Reading a nanobody interface, one mutant at a time

A histidine stands on one of the target's helices, its ring able both to form hydrogen bonds and to lie against greasy side chains. Around it are leucines, a phenylalanine and a rim of charged residues. The target is a retrotransposon gag domain-containing protein from Acereae, possibly just one domain of it, and the binder is a 121-residue nanobody. All structures and outcomes here are model predictions, not experimental results.

Target sequence: MQTEVPEFQGSLQLEEFLEWVGIVEKILEFKKVPEREKVALVSTRLRGRAAAWWQQLKLTRNRSGKPKIFDWEKMKGKLHAEFLPHNFQRLMYQRLQNL

Starting binder: EVQLVESGGGTVQPGGSLRLSCEVSGTSFRILIAGWDRQAPGKQRELVATIYIYGSTDYADSVKGRFAISRDKDKNTVYLEMNNLKPEDTAVYYCDVLYKNLRSGRYPNSWGQGTQVTVSS

The two are predicted to dock like this:
């Protein structure tokens, strides 16, 4: 098993992004990473567009008075929101129906 | 194109359990994201649970610890195990998938007609 969290550039195809998230979760579980350390660990593996995006998200949240993201499930939600195409989100047509 | 057939809904007492199933059939497809959402009368449709092709899952806060989503890749079937059911879980439950069309390379969505879950004393 690969024991190091793989890097993410922010330009993977949908299937590769989903695979990356799966590998990250397996490694976090295998290495028994404490919850409080997961976000910091994964953030060190973001590169390129993904790193720029993460930095901007943190700045925007701080400016708006929102709490820092400390849990992996929240970070995973933000990754899904940014790197899944908007037209692939499960409720996109429901949102369009409500406009 | 794929077709989704939901089953397993019904009426149960509070504290009861149900297992919903969603069979996905068709040709030349691979499920990437699957899940369940629900709609109660007079409410907006909400996400309940999601499972991703490589095993990641997400749950709505209201169902965490009570519901479990899973899939059987051999049968292209997605399950929702619902435990400790409460009256507020009463809704029509819809299965949905995002899949890769292996012929076109596109990523269509499909969803079913829904199955009713009623929790009443």
């Amino acid at each position: 098993m690969q024991t190091e969290v793989p890097e993410f550039q922010g330009s993977l195809q949908l299937e590769e992004f989903l695979e990356w998230v799966g590998i990250v979760e397996k490694i976090l579980e295998f290495k028994k990473v404490p919850e409080r350390e997961k976000v910091a660990l994964v953030s060190t593996r973001l590169r390129g567009r993904a790193a720029a995006w993460w930095q901007q998200l943190k700045l925007t949240r701080n400016r708006s008075g929102k709490p820092k993201i400390f849990d992996w499930e929240k970070m995973k939600g933000k990754l899904h929101a940014e790197f899944l195409p908007h037209n692939f989100q499960r409720l996109m047509y429901q949102r369009l129906q409500n406009l | 194109e794929v077709q989704l057939v939901e089953s397993g809904g019904g009426t149960v007492q509070p504290g009861g359990s149900l297992r919903l199933s969603c069979e996905v059939s068709g040709t030349s497809f691979r499920i990437l994201i699957a899940g369940w959402d629900r709609q109660a009368p007079g409410k907006q449709r909400e996400l309940v649970a999601t499972i991703y092709i490589y095993g990641s899952t997400d749950y709505a806060d209201s169902v965490k610890g009570r519901f479990a989503i899973s899939r059987d890749k051999d049968k292209n079937t997605v399950y929702l195990e619902m435990n400790n059911l409460k009256p507020e879980d009463t809704a029509v439950y819809y299965c949905d998938v995002l899949y890769k069309n292996l012929r076109s390379g596109r990523y269509p969505n499909s969803w079913g007609q829904g199955t009713q879950v009623t929790v009443s004393s």

Numbering runs sequentially along each chain, without an antibody scheme. That histidine is the target's H80, and at the start it meets Y52 of the binder's CDR2. CDR1 and CDR3 approach the target's L14 and E15, while the framework lies against its R90. Every swap is made in the binder, and each mutant is compared with the running best, initially the starting design.

Does R30K/Y52K gain or lose predicted affinity for the target? Prediction: it loses a great deal. In CDR1, R30 forms a salt bridge with target E15, while Y52 rests against target L18 and hydrogen-bonds to H80. The mutant cannot be placed reliably, so its contacts are unknown. Lysine keeps the charge at 30 but brings a charge to a greasy spot at 52, which seems the likelier problem.

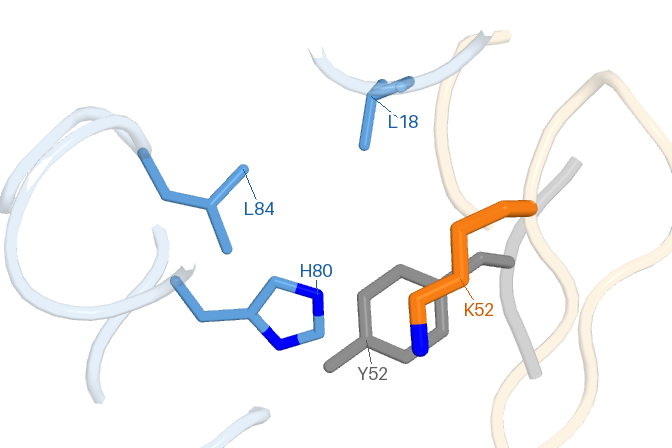
Y52K near target L18, H80 and L84, with the old side chain gray, the new one orange and target residues blue. Only one of the repeated predictions is pictured each time, with dashes for its possible hydrogen bonds; the discussion ignores those that don't recur across predictions.

Suppose G35L/D58E/K100Y/Y107F were introduced. What would happen to modelled binding? Prediction: it would probably weaken sharply. No dependable pose emerges. In CDR3, the swaps remove the charge of K100 and the hydroxyl of Y107, both of which engage target E15. They also lengthen the acid paired with target K76 and add bulk where G35 grazes target R90. Any of these could contribute.

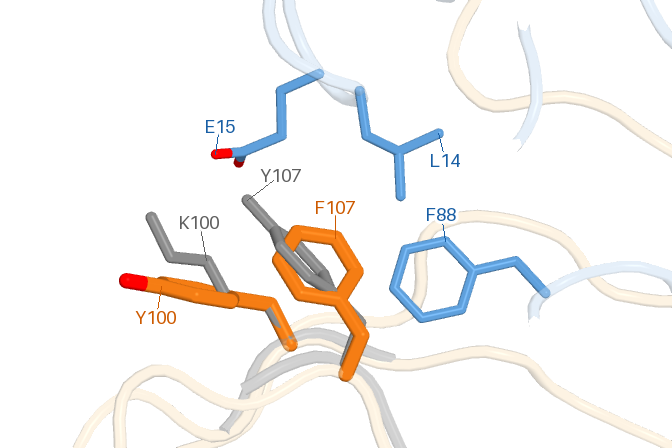
Y107F and K100Y, laid onto the earlier pose, near target L14, E15 and F88.

What verdict would you give I33F? Prediction: strongly unfavourable; binding goes far down. I33, in CDR1, nestles against target L84, and with phenylalanine the model finds no convincing arrangement. Both side chains are hydrophobic, so shape is the probable issue: a broad, rigid ring may not fit where isoleucine does.

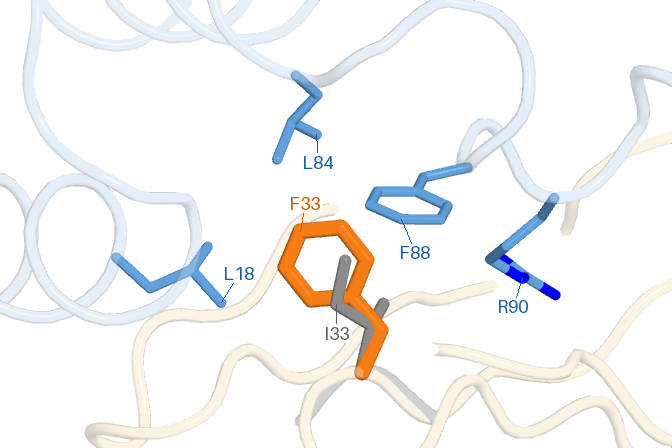
I33F, laid onto the earlier pose, among target L18, L84, F88 and R90.

Is D96L expected to strengthen or weaken the complex? Prediction: it strengthens it. The CDR3 aspartate forms a salt bridge with target R90; leucine instead settles against target F88 and L91, while binder I33 loses touch with L84. Hydrophobic contact here appears to be worth more than the ion pair, perhaps because burying an acid means stripping away its water. D96L becomes the running best.

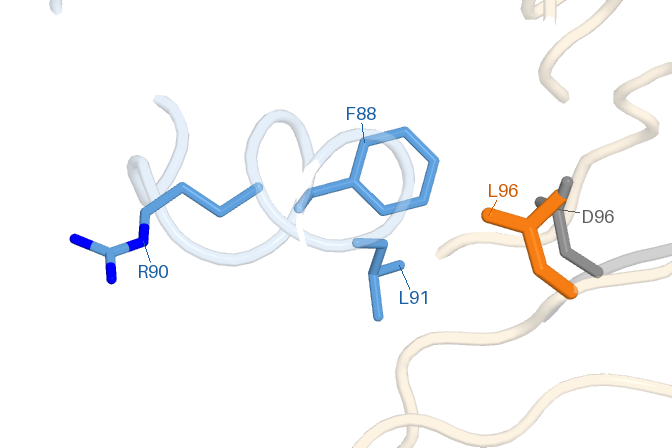
D96L with target F88, R90 and L91.

Would Y54Q/T57D/V97A/N109P raise or lower predicted affinity? Prediction: it lowers it greatly, leaving no trustworthy pose. In CDR2, Y54 covers target L18 and E19, and the backbone of T57 bonds to target K76. In CDR3, V97 has no steady contact and N109 only brushes target N87. Losing the ring may matter, as may proline's restriction of the loop, but the causes cannot be separated.

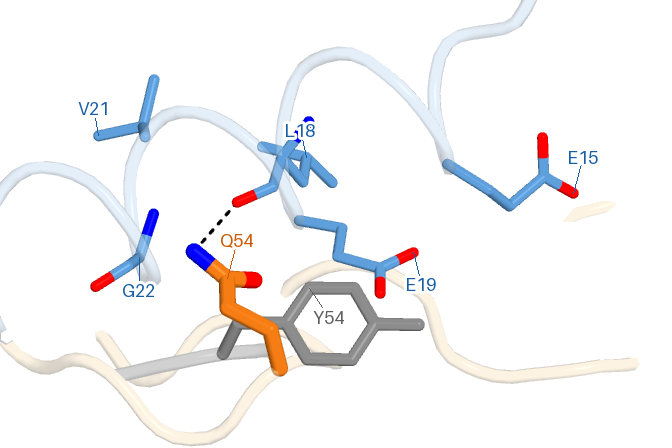
Y54Q beside target E15, L18, E19 and G22.

Suppose we make L32P/S56R. How would modelled binding respond? Prediction: it would probably fall steeply. L32 in CDR1 lies against target L14 and E15, and S56 in CDR2 hydrogen-bonds to target E25 and K76. The mutant has no reliable placement. Proline could distort CDR1, and arginine, though complementary to E25, may be too long and too close to the positive K76.

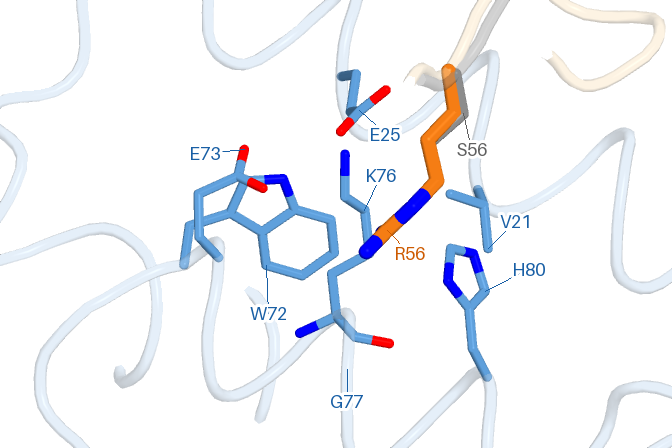
S56R, laid onto the earlier pose, near target E25, K76 and H80.

What is your verdict on Y52A? Prediction: unfavourable; binding goes down. In the running best, this tyrosine spans target L18, H80 and L84. Alanine merely skims target Q89 in a shifted pose, and although binder Y107 gains contact with E15, binder D58 loses its salt bridge to K76. Removing the ring with nothing to replace it probably leaves this patch uncovered.

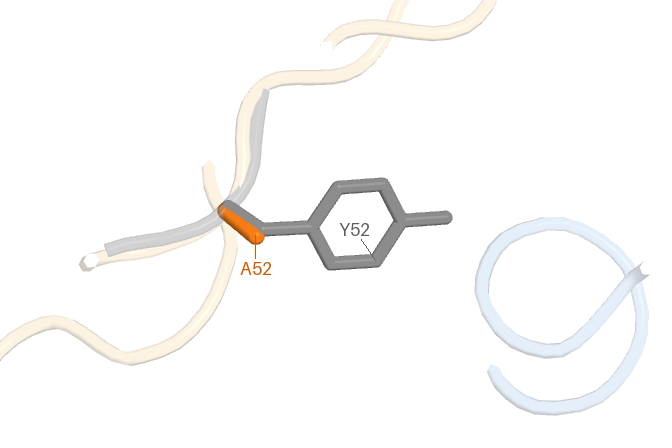
Y52A, with the old binder laid onto the new pose and no target residue close enough to draw.

Does R30S strengthen or weaken the modelled complex? Prediction: it does neither. The salt bridge to target E15 disappears, serine finds no steady partner, and binder Y107 moves against E15. That bridge seems dispensable, as ion pairs exposed to water often are. The running best keeps R30.

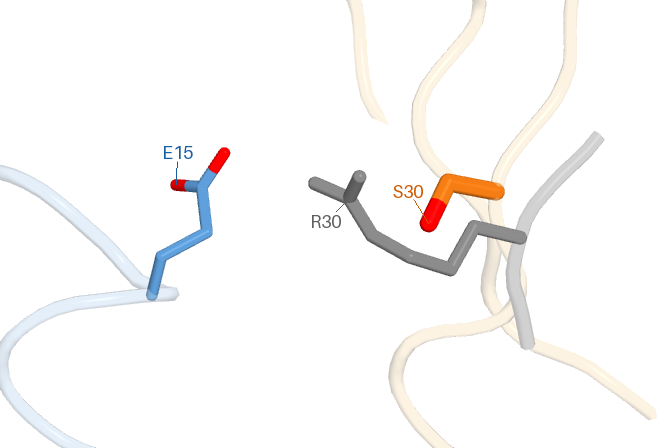
R30S and target E15.

Does D58R gain or lose predicted affinity? Prediction: it loses affinity. This CDR2 aspartate sits near the like-charged target E73, but it pairs with K76 and hydrogen-bonds to H80. Arginine only leans against K76, and binder L96 loses contact with L91. Trading those polar bonds for a positive charge beside a lysine plausibly explains the drop.

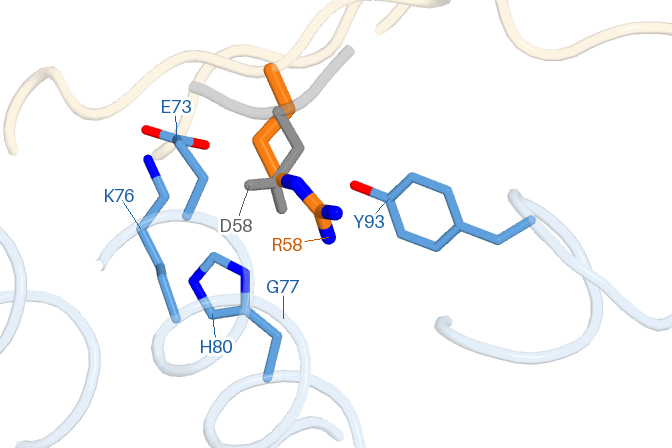
D58R near target E73, K76, G77 and H80.

Suppose D58N/R106S/P108Y/N109H were introduced. What would the model expect? Prediction: binding would probably weaken. Asparagine at 58 keeps none of the aspartate's contacts, and CDR3 positions 106 and 108 have no steady partner before or after. The pose shifts, with H109 reaching target L91 and binder L96 sliding from L91 to M92. The lost bonds at 58 may contribute, but so may a reshaped CDR3.

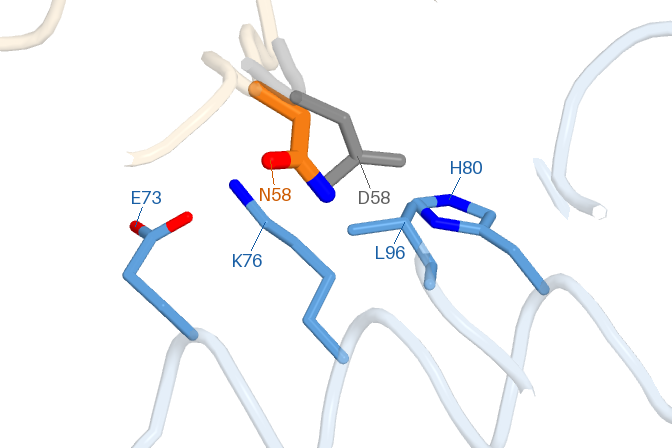
D58N with target E73, K76 and H80.

How would you judge S56T? Prediction: unfavourable; binding goes down. Threonine keeps the hydrogen bond to target E25 but loses the one to K76, pressing against both residues instead. A single added methyl group is enough to matter, which suggests that there is little spare room here.

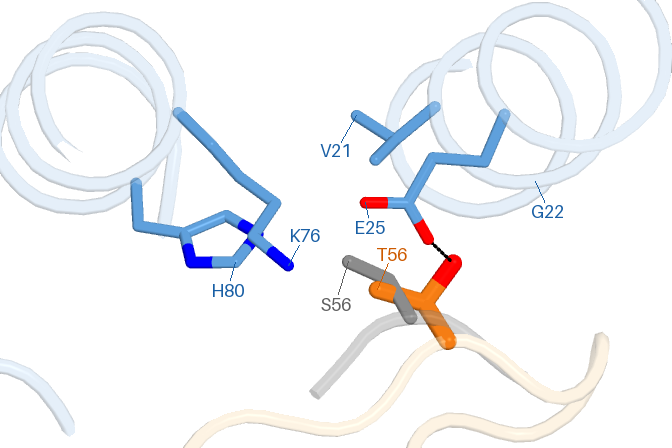
S56T among target V21, E25, K76 and H80.

Should T50Y/Y52T/D58G/Y107M strengthen or weaken the modelled complex? Prediction: it strengthens it. In CDR2, T50 touches target F88, whereas Y50 lies against H80 and hydrogen-bonds to it. T52 retains only L18, G58 gives up the aspartate's contacts, and M107 rests against L14 and E15 without tyrosine's hydrogen bond. As the pose shifts, binder I33 regains L84, but I53 slips from L18, S56 from K76 and L96 from L91.

Why might Y52 be expendable now? Possibly because another tyrosine takes over at H80, although no swap is isolated here. All four are carried into the running best.

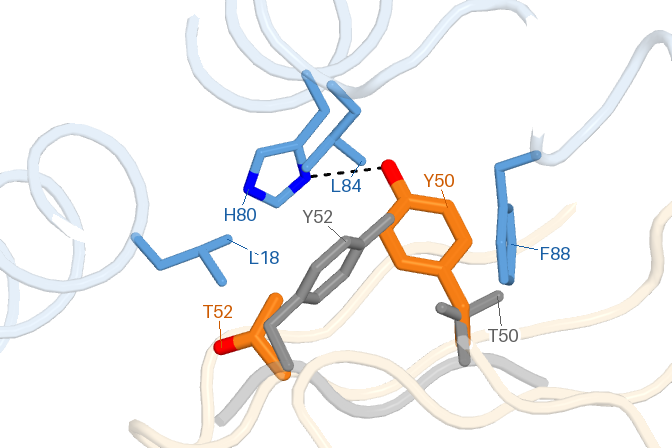
Y52T and T50Y with target L18, H80, L84 and F88.

Does I53Q/Y59N gain or lose predicted affinity? Prediction: neither; affinity is about conserved. I53 now only grazes target L18, and glutamine does little more at E15 and L18. Position 59 has no steady contact in either form. Both CDR2 positions seem peripheral in this pose, and the swaps are not kept.

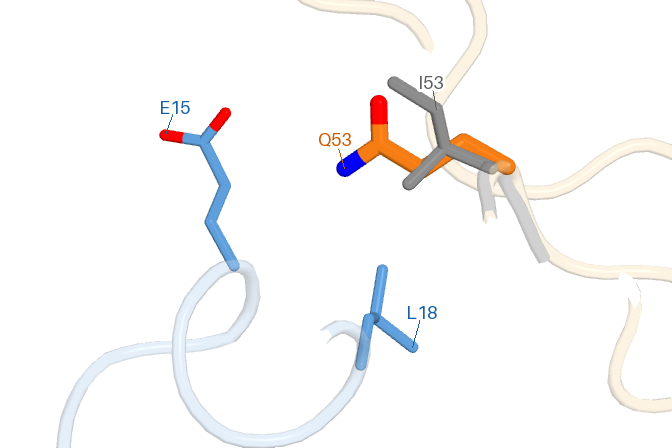
I53Q near target E15 and L18.

Suppose we introduce S56H. What happens to modelled binding? Prediction: it would probably weaken severely. Serine hydrogen-bonds to target E25, and with histidine the binder cannot be placed with any confidence. Histidine can form hydrogen bonds too, so its bulk is the likelier obstacle, in keeping with the threonine result.

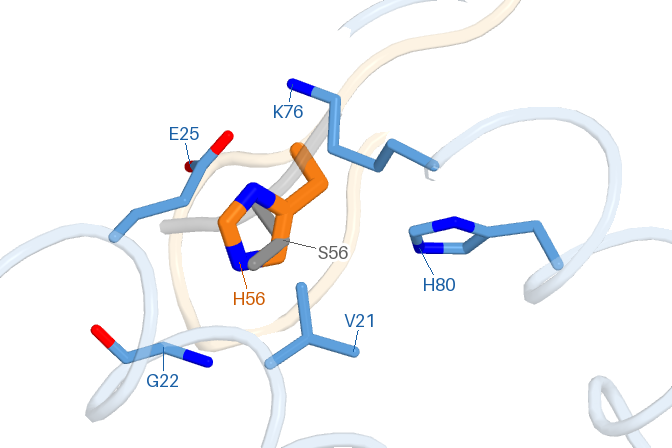
S56H among target V21, E25, K76 and H80.

What verdict would you give L32I/Y50F/Y54M/L98F? Prediction: unfavourable; binding goes down. Where L32 lies against target E15, isoleucine only skims the surface. F50 touches H80 and L84 but has no hydroxyl to bond with H80. M54 keeps E19 and exchanges L18 for G22. In CDR3, F98 leaves P85 and F88 for L14, and binder I33 moves from L84 to L14. Conservative swaps can evidently rearrange many contacts, and none can be blamed alone.

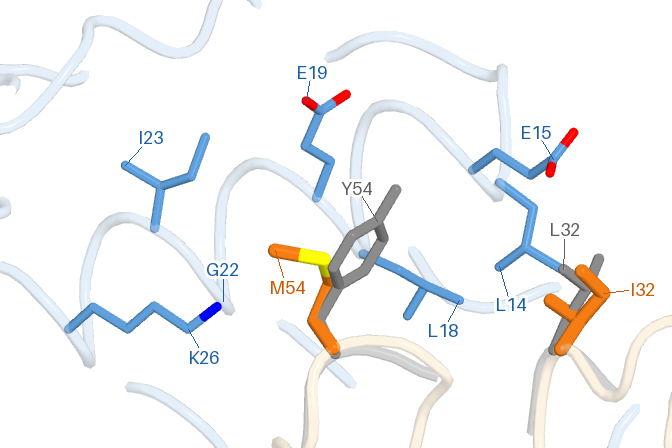
Y54M and L32I with target L14, E15, L18, E19 and G22.

Is Y50D/L96A expected to strengthen or weaken the complex? Prediction: it weakens it greatly. The pose shifts, D50 abandons target H80 for a hydrogen bond to Y93, and A96 loses leucine's contact with F88. Two large side chains shrink together, probably removing much of the buried hydrophobic surface.

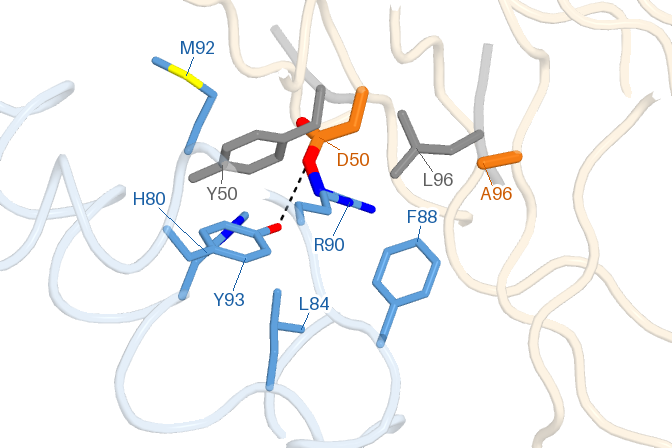
Y50D and L96A with target H80, F88 and Y93.

Would Y50D/Y54I/S56I/V97M gain or lose predicted affinity? Prediction: it loses heavily, and no credible pose is found. The swaps remove the rings that meet target H80 and L18, along with the hydroxyl that bonds to E25; V97 has no steady contact to lose. Three changes on the contact face of CDR2 offer several plausible causes.

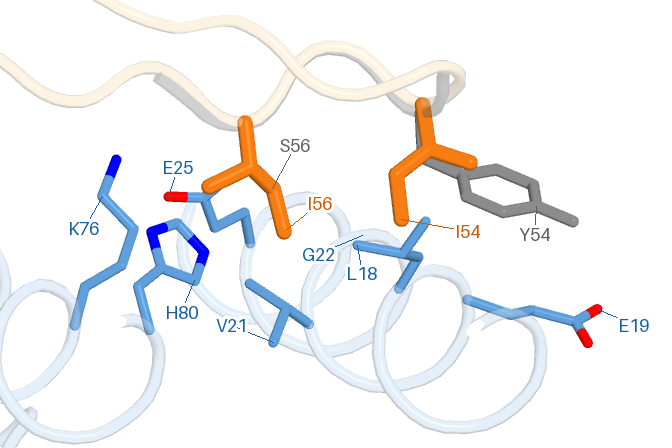
Y54I and S56I, laid onto the earlier pose, near target L18, E19, E25 and K76.

Suppose G58F/N109S were introduced. What would the model expect of binding? Prediction: it would likely improve. G58 has no steady contact, whereas phenylalanine lies against target G77, and binder S56 recovers its hydrogen bond to K76. Position 109 stays marginal, brushing N87 and F88 as asparagine and only F88 as serine. A glycine leaves an open spot on a helix that could suit a flat ring, though the two swaps are not tested apart. Both join the running best.

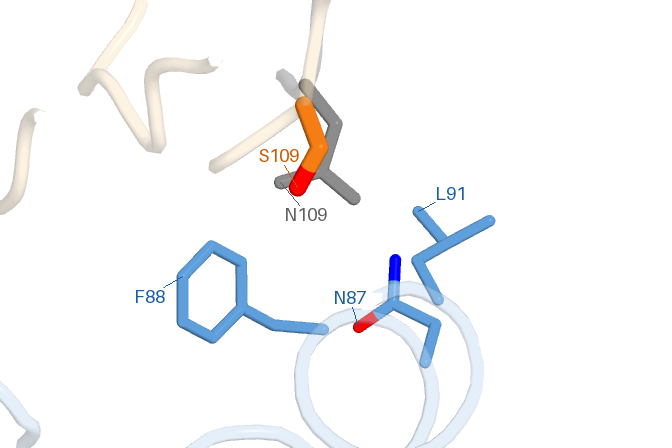
N109S near target N87, F88 and L91.

What is your verdict on L32F/S56T/L96F/L98N? Prediction: strongly unfavourable; binding goes far down, with no dependable pose. L32 meets target L14 and E15, L96 meets F88, and L98 spans L14, P85 and F88. Two of these leucines become bulkier and one becomes polar, while the S56 bonds to E25 and K76 face a swap already predicted to hurt. Several poor fits may be adding up.

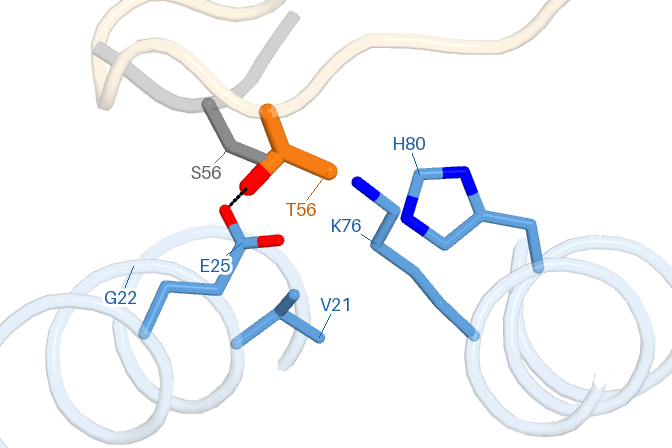
S56T with target V21, G22, E25, K76 and H80.

The overall best is therefore the design carrying D96L, T50Y/Y52T/D58G/Y107M and then G58F/N109S. It is predicted to bind far better than the start, and its modelled interface is moderately confident.

Final binder: EVQLVESGGGTVQPGGSLRLSCEVSGTSFRILIAGWDRQAPGKQRELVAYITIYGSTFYADSVKGRFAISRDKDKNTVYLEMNNLKPEDTAVYYCLVLYKNLRSGRMPSSWGQGTQVTVSS

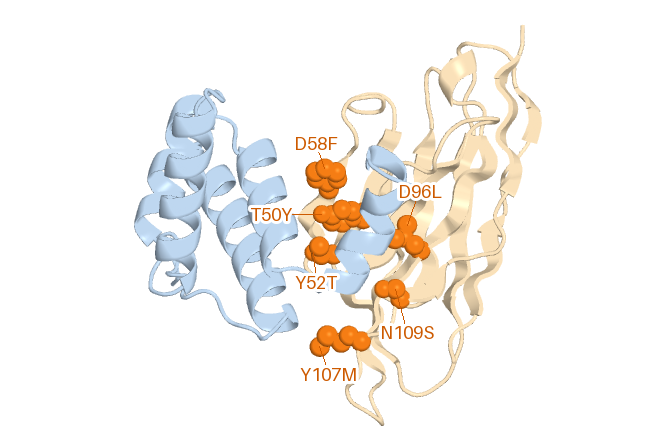
The whole final complex, with the target pale blue, the binder pale orange and the side chains that differ from the start as orange spheres.

What, then, does this target want? The predictions favour hydrophobic cover for its L14, L18, L84 and F88, supplied by the binder's L32, I33, Y54, L96, L98 and M107. Leucine in place of aspartate at 96 is the one gain traced to a single swap. They also favour a tyrosine that can both touch and hydrogen-bond to target H80, here from position 50 with a smaller threonine at 52, and they are consistent with a ring at 58 over target G77.

At the rim, the predictions favour a small serine at 56 for target E25 and K76. Binder K100 retains a salt bridge with E15, while R30, I53 and Y59 appear more forgiving. The framework contributes too, lying along target L91, M92 and R95. The changes to avoid, by these predictions, are anything larger than serine at 56, phenylalanine at 33, arginine at 58, and removing the tyrosine at H80 without supplying another.